Biochemist: The target is a PRC-barrel domain-containing protein: MSDNIWGYQETSGHAAGADLIGYKVEATDGHIGKVDKHSDEVDSAYLVVDTGVWIFGKHVLLPAGTVQSIDADEQKIFVNLTKEQIKESPEFDKDKHVGDTGYHQQVGEYYNRNRSA

The starting antibody Fv, numbered sequentially along each chain, is: VH: DVQLQESGPSLVKPSQTLSLTCSVTGDSIKDHWYSWIRKFPGNRLEYMGYVSYSGNTSYNPSLKSRISITRDTSKNQYYLDLNSVTTEDTATYYCANINRGYWGQGTLVTVSA VL: DIVLTQSPATLSVTPGNSVSLSCRASQSIKDWLHWYQQKSHESPRLLIKATSIRISGIPSRFSGSGSGTDFTLSINSVETEDFGMYFCQQDWGNIDTFGGGTKLEIK

Co-folded model of the target and the binder:
Amino acid sequence: MSDNIWGYQETSGHAAGADLIGYKVEATDGHIGKVDKHSDEVDSAYLVVDTGVWIFGKHVLLPAGTVQSIDADEQKIFVNLTKEQIKESPEFDKDKHVGDTGYHQQVGEYYNRNRSA
Amino acid sequence: DVQLQESGPSLVKPSQTLSLTCSVTGDSIKDHWYSWIRKFPGNRLEYMGYVSYSGNTSYNPSLKSRISITRDTSKNQYYLDLNSVTTEDTATYYCANINRGYWGQGTLVTVSA
Amino acid sequence: DIVLTQSPATLSVTPGNSVSLSCRASQSIKDWLHWYQQKSHESPRLLIKATSIRISGIPSRFSGSGSGTDFTLSINSVETEDFGMYFCQQDWGNIDTFGGGTKLEIK
Repeated sequence: MSDNIWGYQETSGHAAGADLIGYKVEATDGHIGKVDKHSDEVDSAYLVVDTGVWIFGKHVLLPAGTVQSIDADEQKIFVNLTKEQIKESPEFDKDKHVGDTGYHQQVGEYYNRNRSA
Repeated sequence: DVQLQESGPSLVKPSQTLSLTCSVTGDSIKDHWYSWIRKFPGNRLEYMGYVSYSGNTSYNPSLKSRISITRDTSKNQYYLDLNSVTTEDTATYYCANINRGYWGQGTLVTVSA
Repeated sequence: DIVLTQSPATLSVTPGNSVSLSCRASQSIKDWLHWYQQKSHESPRLLIKATSIRISGIPSRFSGSGSGTDFTLSINSVETEDFGMYFCQQDWGNIDTFGGGTKLEIK
């Protein structure tokens, strides 16, 4: 049972200290974007993904617990979410919400409700 | 409005280093990815590499021993150095934020004795 | 490297008619395929991102489709301003690559 959405699952293949910047992020139904920033802080691990021109926002924050797998050889990250689930998440402002406890709680609760068990 | 502008020499001799500057306005290079792409005679495009907003670089393996991409965030500029050029490096060079579709106007660099 | 093969190399069309441009990838790139237009003496202009997402300001007569290895850019009712080169680009692989282009010209 994964009680901490803010930590990588054992099965994800995450390696401590890995640099994930530039990895391509794929939802279950396609393209999301590329990792701009990430944090591996205990109980606060996440990805910030640059979606480029995706219409709901320029960046999204994905808690580490939403990562299904990381392929370091191909530089890819697969999340167990649909594009619609990500689109409907609490809107992320990269200048305001990184390190914002209120936003992190809100987005964590959202993904806990909406991820596959 | 984001604008990218390439600058540098239009003629370089074989074996020298090709050095180009991309000046960015309307955007901060600390926030986004920036790339170099070149277009050969005959319309073949080649992705050369990028520098990320955190300063990480990635290069086309075909160029890896010869290419360097650097930046100066205080000037909002990033740079291309391509060492040991030959006539096969003659191309139009573009700087770009390719993920967002912003491209410079391009600059033709001819490598000729 | 992932090779993108565009066909036809040249496509002649009378304005008002519709066309389809093909891009085939040497391996699956999921939906990480993007379309550009480049007119003479201009920089490439992004039209379609991620197979089918039309960029703001691009006319609705442009649309993209496909997945995996086979992709299509469709232009309904071609206008005179549409003539020029069209390139596909992928960024699924470890290095971005471009197709060889399709020249769209007036018949």

Every structure and outcome here is a computed prediction, with no measured affinity behind it.

What happens to predicted affinity with heavy-chain Y53N and N56D plus light-chain W32K?

Structural biologist: Tyr53 lies against target Asp36 and Lys37, Asn56 hydrogen-bonds to target Asp19, and Trp32 covers target Lys24, Val25, His31 and Gly33 while hydrogen-bonding to Glu26. Predicted affinity falls sharply, and no reliable pose emerges. Lost aromatic packing or repulsion from Asp19 could contribute.

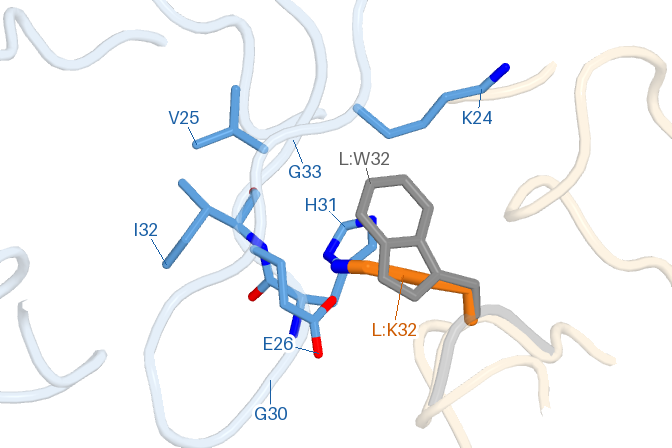
Light-chain W32K overlaid on the earlier pose near target Lys24, Glu26 and His31, with the old side chain gray, the new orange and target residues blue. Dashes in these pictures mark polar contacts in a single prediction; the text follows the consensus of the predictions, so the two can differ.

Biochemist: Is the variant with heavy-chain S52E and light-chain D31E expected to be a stronger binder?

Structural biologist: Ser52 grazes target Ile21. Light-chain Asp31 sits near target Glu26, rests on Gly30 and His31, and forms a salt bridge with Lys83. No, it is predicted to be much weaker, with no dependable pose. Either longer side chain might fit poorly.

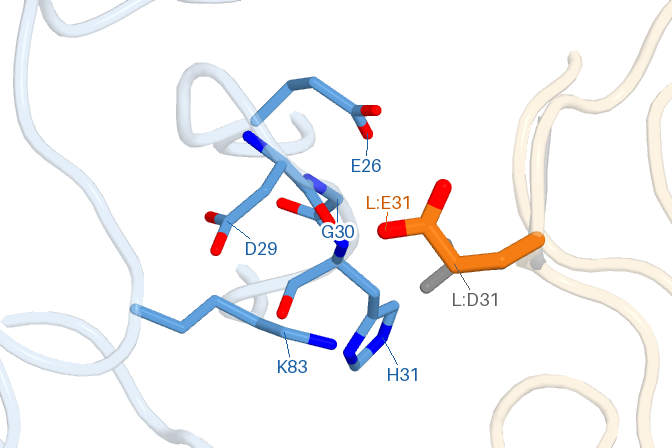
Light-chain D31E overlaid on the earlier pose near target His31 and Lys83.

Biochemist: What is expected of light-chain D31N with G93Q?

Structural biologist: Asp31 pairs with target Lys83, and Gly93's backbone hydrogen-bonds to target Lys24. Binding is likely much impaired, and the pose is uncertain. Lost charge and added bulk are both suspects.

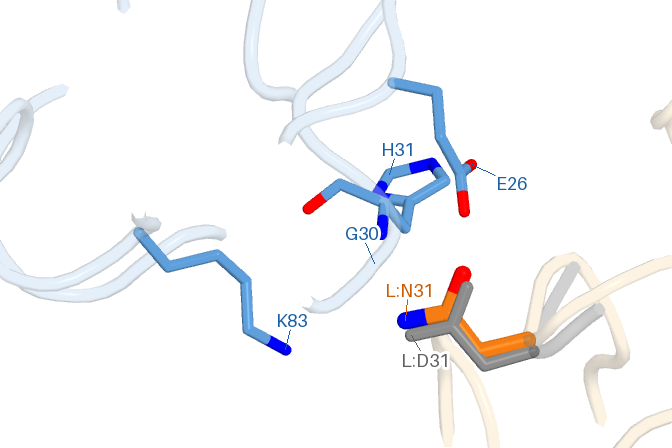
Light-chain D31N overlaid on the earlier pose near target Glu26 and Lys83.

Biochemist: After heavy-chain Y53R plus light-chain D31N and W92Y, is the antibody predicted to bind more or less avidly?

Structural biologist: Tyr53 hydrogen-bonds to the target backbone at Asp36 and Lys37, Asp31 pairs with target Lys83, and Trp92 lies against target Glu26, Lys76 and Phe78. Far less avidly, the prediction suggests. Without a trustworthy pose, I cannot separate the effects.

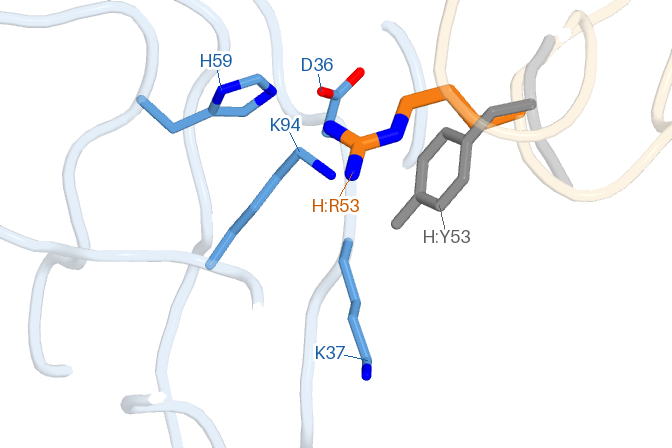
Heavy-chain Y53R overlaid on the earlier pose near target Asp36 and Lys37.

Biochemist: What does light-chain K30E do to computed affinity?

Structural biologist: Lys30 only brushes target Glu26 and Phe78. Predicted affinity drops steeply, leaving no credible pose. Charge acts beyond direct contact, so another acid near Glu26 may be repelled.

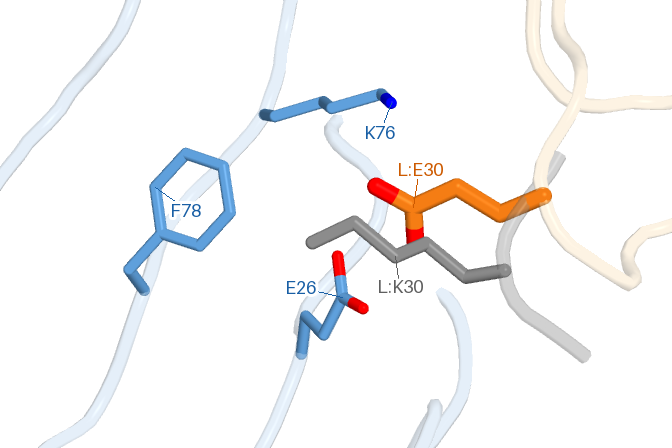
Light-chain K30E near target Glu26 and Phe78.

Biochemist: Are heavy-chain D31N and Y53W expected to make a stronger binder?

Structural biologist: This Asp31 forms a salt bridge with target Lys94, while Tyr53 rests on target Asp36 and Lys37. No, a far weaker one is predicted, with its placement unresolved. The neutral amide or the larger ring could be responsible.

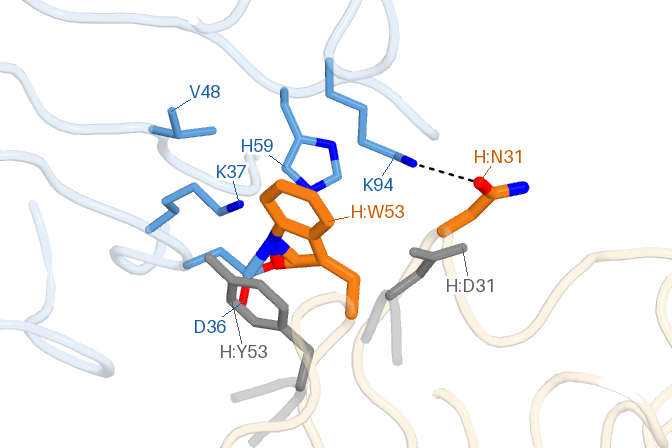
Heavy-chain Y53W and D31N near target Asp36, Lys37 and Lys94.

Biochemist: How should light-chain D31N alone compare with the best design so far?

Structural biologist: Asp31 hydrogen-bonds to the backbone of target His31 and pairs with Lys83. Binding is likely far poorer, with no settled pose. Asparagine keeps the shape but drops the charge, suggesting that the starting design relies on that salt bridge.

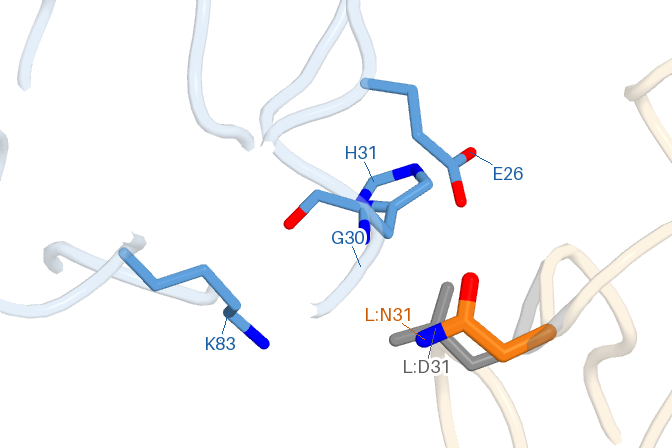
Light-chain D31N near target His31 and Lys83.

Biochemist: Is modelled binding more or less avid after heavy-chain Y50H and R100F plus light-chain D31E?

Structural biologist: Tyr50 skims target Gly22, Arg100 skims target Gly52 and Val53, and Asp31 pairs with target Lys83. Much less avid, by prediction, and without a reliable pose. D31E again has company, so its own effect remains unknown.

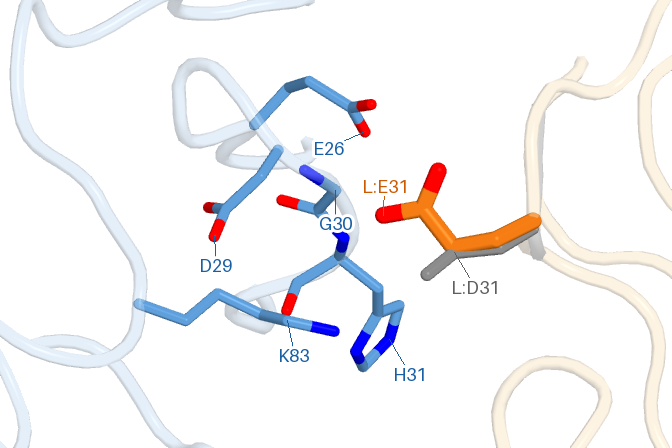
Light-chain D31E overlaid on the earlier pose near target Gly30, His31 and Lys83.

Biochemist: What happens to computed affinity with heavy-chain S52G and R100K?

Structural biologist: Ser52 makes only glancing contact with target Ile21, as does Arg100 with target Gly52 and Val53. Predicted affinity falls, and the pose is doubtful. Such slight contacts do not explain the loss.

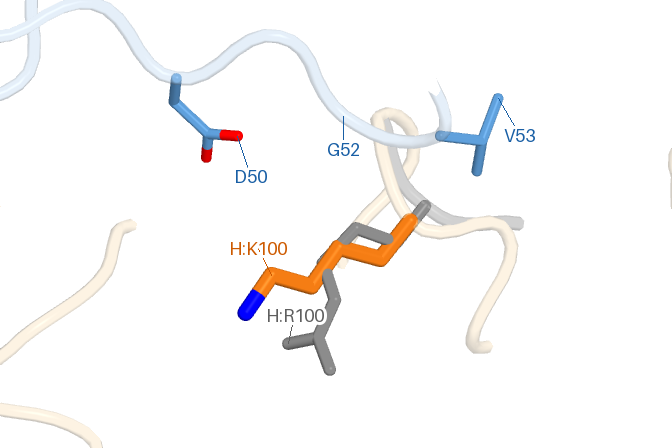
Heavy-chain R100K overlaid on the earlier pose near target Asp50, Gly52 and Val53.

Biochemist: Is the variant with heavy-chain N99I and R100N plus light-chain D31Q predicted to be stronger?

Structural biologist: Asn99 and Arg100 graze target Gly52 and Val53, Asn99 also brushes Asp50, and Asp31 pairs with target Lys83. No, it is modelled as much weaker, with no convincing pose. Neutralizing Asp31 may again hurt, though it is not isolated here.

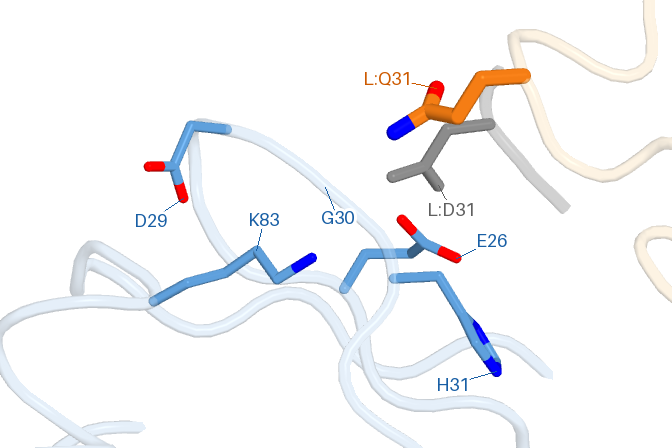
Light-chain D31Q near target Glu26, His31 and Lys83.

Biochemist: What is the expected outcome of light-chain G93L?

Structural biologist: Gly93 contacts target Lys24 through a backbone hydrogen bond. Binding is likely severely impaired, and no clear pose appears. A side chain here may crowd the interface or distort the loop.

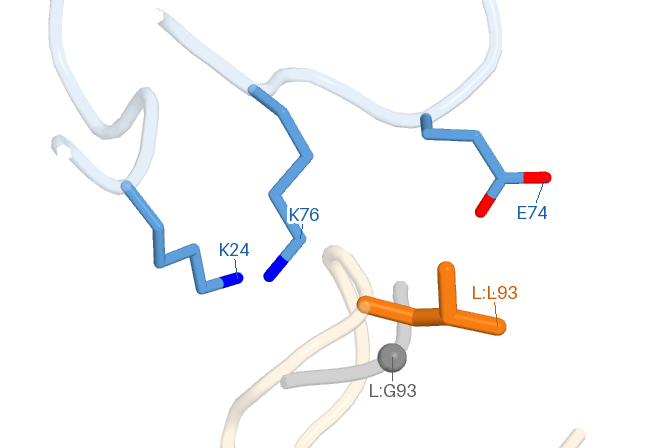
Light-chain G93L near target Lys24, Glu74 and Lys76.

Biochemist: After light-chain W32S, is predicted binding more or less avid?

Structural biologist: Trp32 spreads across target Lys24, Val25, His31 and Gly33 and hydrogen-bonds to Glu26. Far less avid, the model suggests, with no secure pose. Serine, like lysine, probably cannot replace that broad, flat ring.

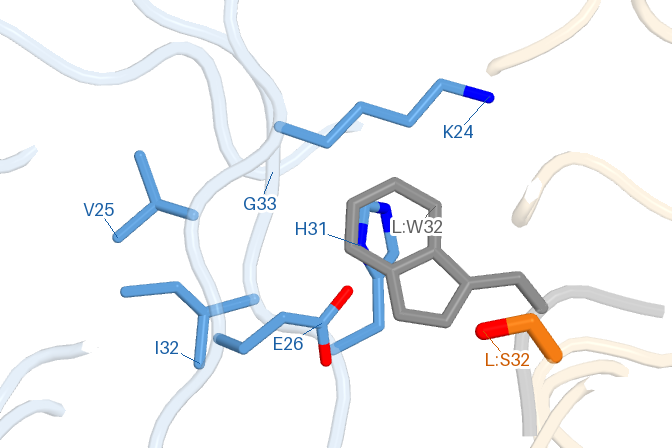
Light-chain W32S near target Lys24, Glu26 and His31.

Biochemist: What does heavy-chain Y53S do to modelled affinity?

Structural biologist: Tyr53 lies against target Asp36 and Lys37 and hydrogen-bonds to their backbone. Predicted affinity rises, making this the best design so far. Ser53 hydrogen-bonds to Asp36 itself, so a short hydroxyl side chain seems to suit that acid better than a bulky ring.

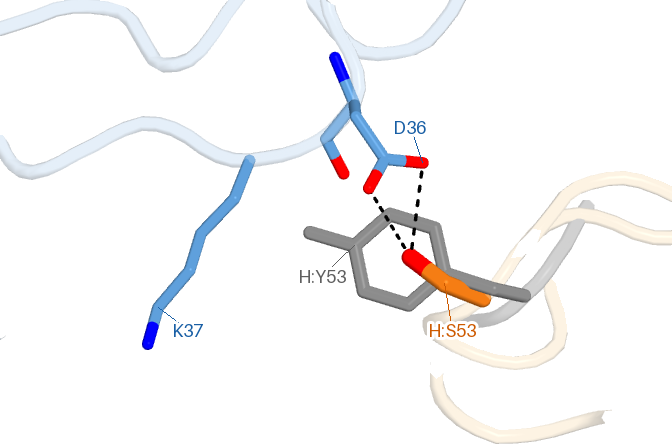
Heavy-chain Y53S near target Asp36 and Lys37.

Biochemist: Is adding heavy-chain S53T and light-chain I53V expected to give a stronger binder?

Structural biologist: Ser53 hydrogen-bonds to target Asp36, and Ile53 rests on target Trp54. No, it is predicted to be weaker, so both are dropped. Thr53 bonds to Asp36's backbone instead, while Val53 still meets Trp54. Heavy-chain Arg100 loses its packing on target Gly52, and light-chain Lys30 on target Glu26. Either replacement might shift the fit.

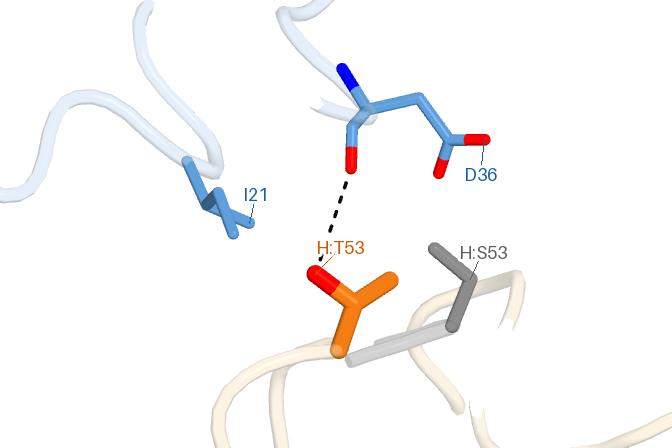
Heavy-chain S53T near target Ile21 and Asp36.

Biochemist: How should heavy-chain W33F with N99L compare with the best design so far?

Structural biologist: Trp33 contacts target Ile21, Gly22 and Asp36, hydrogen-bonding to the last, while Asn99 grazes target Gly52 and Val53. Binding is likely improved, and both are kept. Phe33 gives up the hydrogen bond but extends its packing to target Lys34 and Val35, and Leu99 settles against Lys34 and Asp50. Heavy-chain Arg100 gains a salt bridge with target Asp50, while light-chain Asp31 loses its bridge with target Lys83. Better nonpolar packing probably helps, though the credit cannot be divided.

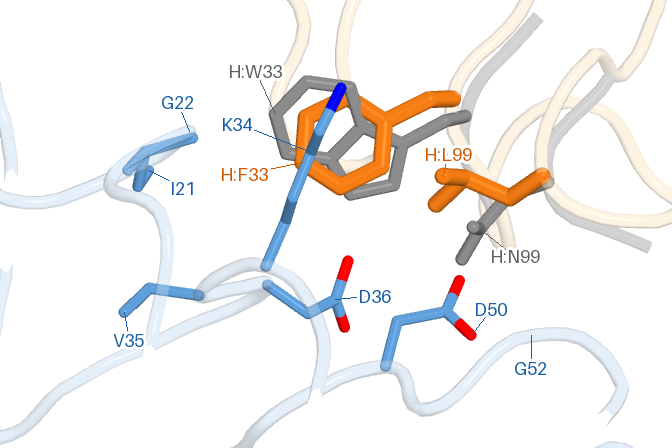
Heavy-chain W33F and N99L near target Ile21, Lys34, Asp36 and Asp50.

Biochemist: After heavy-chain N56K plus light-chain D31S and K49A, is computed binding more or less avid?

Structural biologist: Asn56 hydrogen-bonds to target Asp19, Asp31 rests on target Gly30 and His31 near Glu26, and framework Lys49 touches target Val53. More avid, by prediction, and all three carry forward. Lys56 forms a salt bridge with Asp19 and hydrogen-bonds to target Ile21's backbone. Ser31 and Ala49 make only faint contact, and light-chain Trp32 gains packing on target Lys34. The new charge pair may help. With its Lys83 bridge already gone, Asp31 may also have become dispensable, and removing it could ease repulsion from Glu26.

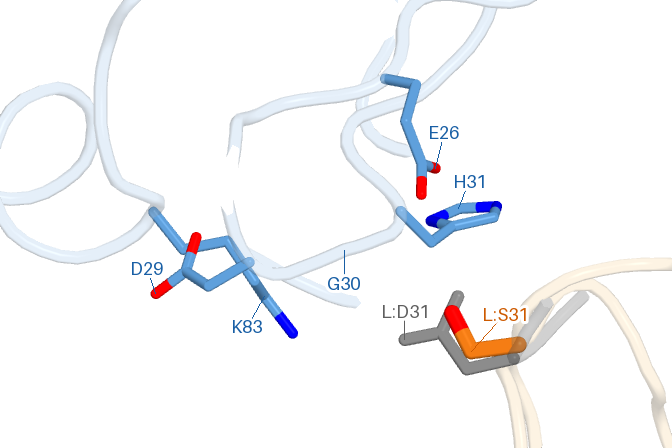
Light-chain D31S near target Glu26, Gly30 and His31.

Biochemist: What happens to modelled affinity with heavy-chain R100Y?

Structural biologist: Arg100 pairs with target Asp50, lies against Gly52 and Gly57, and hydrogen-bonds to Gly57's backbone. Predicted affinity holds about steady, so arginine stays. Tyr100 hydrogen-bonds to Asp50 and adds packing on target Phe56, which perhaps offsets the lost salt bridge.

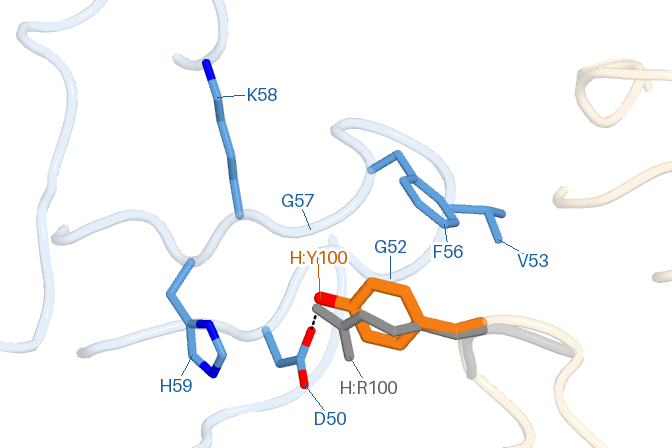
Heavy-chain R100Y near target Asp50, Phe56 and Gly57.

Biochemist: Is the variant with heavy-chain L99P plus light-chain G93R and N94I expected to be stronger?

Structural biologist: Leu99 rests on target Lys34 and Asp50, Gly93's backbone bonds to target Lys24, and Asn94 skims target Lys24 and Asp73 through Gln75. No, it is predicted to be far weaker. Pro99 makes a backbone hydrogen bond with target Val53, Arg93 pairs with target Glu74, and Ile94 touches Gln75. But Leu99's packing disappears, along with heavy-chain Arg100's bridge to Asp50 and light-chain Trp32's contact with Lys34. Those losses probably outweigh the gains.

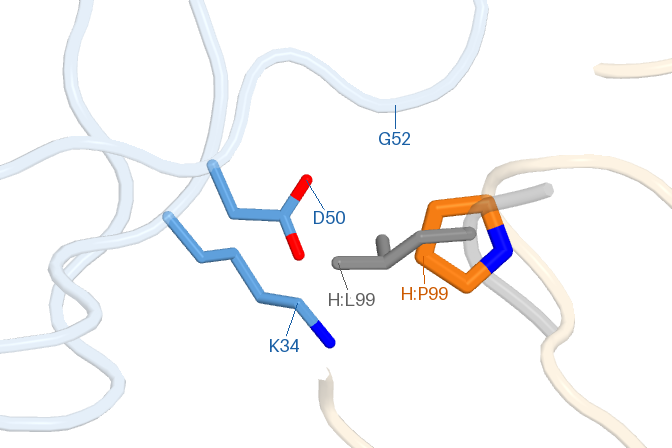
Heavy-chain L99P near target Lys34, Asp50 and Gly52.

Biochemist: Which design is best overall?

Structural biologist: The one with heavy-chain W33F, Y53S, N56K and N99L plus light-chain D31S and K49A. It has a confidently modelled interface and is predicted to bind far better than the start: VH: DVQLQESGPSLVKPSQTLSLTCSVTGDSIKDHFYSWIRKFPGNRLEYMGYVSSSGKTSYNPSLKSRISITRDTSKNQYYLDLNSVTTEDTATYYCANILRGYWGQGTLVTVSA VL: DIVLTQSPATLSVTPGNSVSLSCRASQSIKSWLHWYQQKSHESPRLLIAATSIRISGIPSRFSGSGSGTDFTLSINSVETEDFGMYFCQQDWGNIDTFGGGTKLEIK

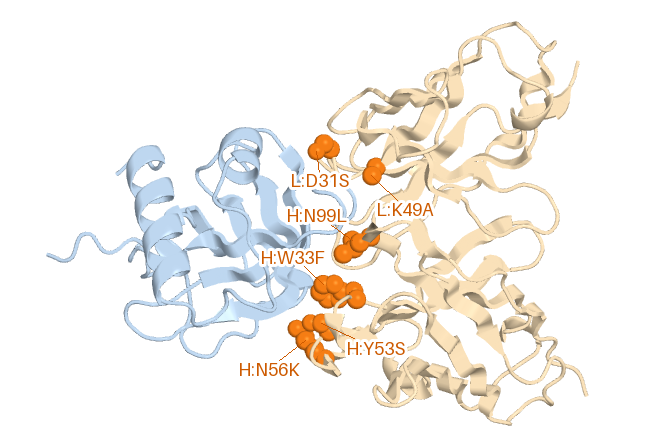
The final complex, with the target pale blue, the antibody pale orange and side chains that differ from the start as orange spheres.

Biochemist: What does this target want from a binder?

Structural biologist: The predictions favor aromatic and nonpolar packing surrounded by matched charges. In the light chain, that means Trp32 across target Lys24, Glu26 and His31, Trp92 against target Lys76 and Phe78, Asp91 paired with target Lys34, and glycine at 93. In the heavy chain, they favor Phe33 and Leu99 together around target Lys34, a small hydroxyl side chain at 53 for target Asp36, Lys56 for target Asp19, and Asp31 for target Lys94. Either arginine or tyrosine at heavy-chain 100 suits target Asp50.

They argue against an acid at light-chain 30, losing the ring at light-chain 32, and bulk at light-chain 93. Removing the charge at light-chain 31 is disfavored in the starting design, and appears tolerated in a later combination where its salt bridge is already gone.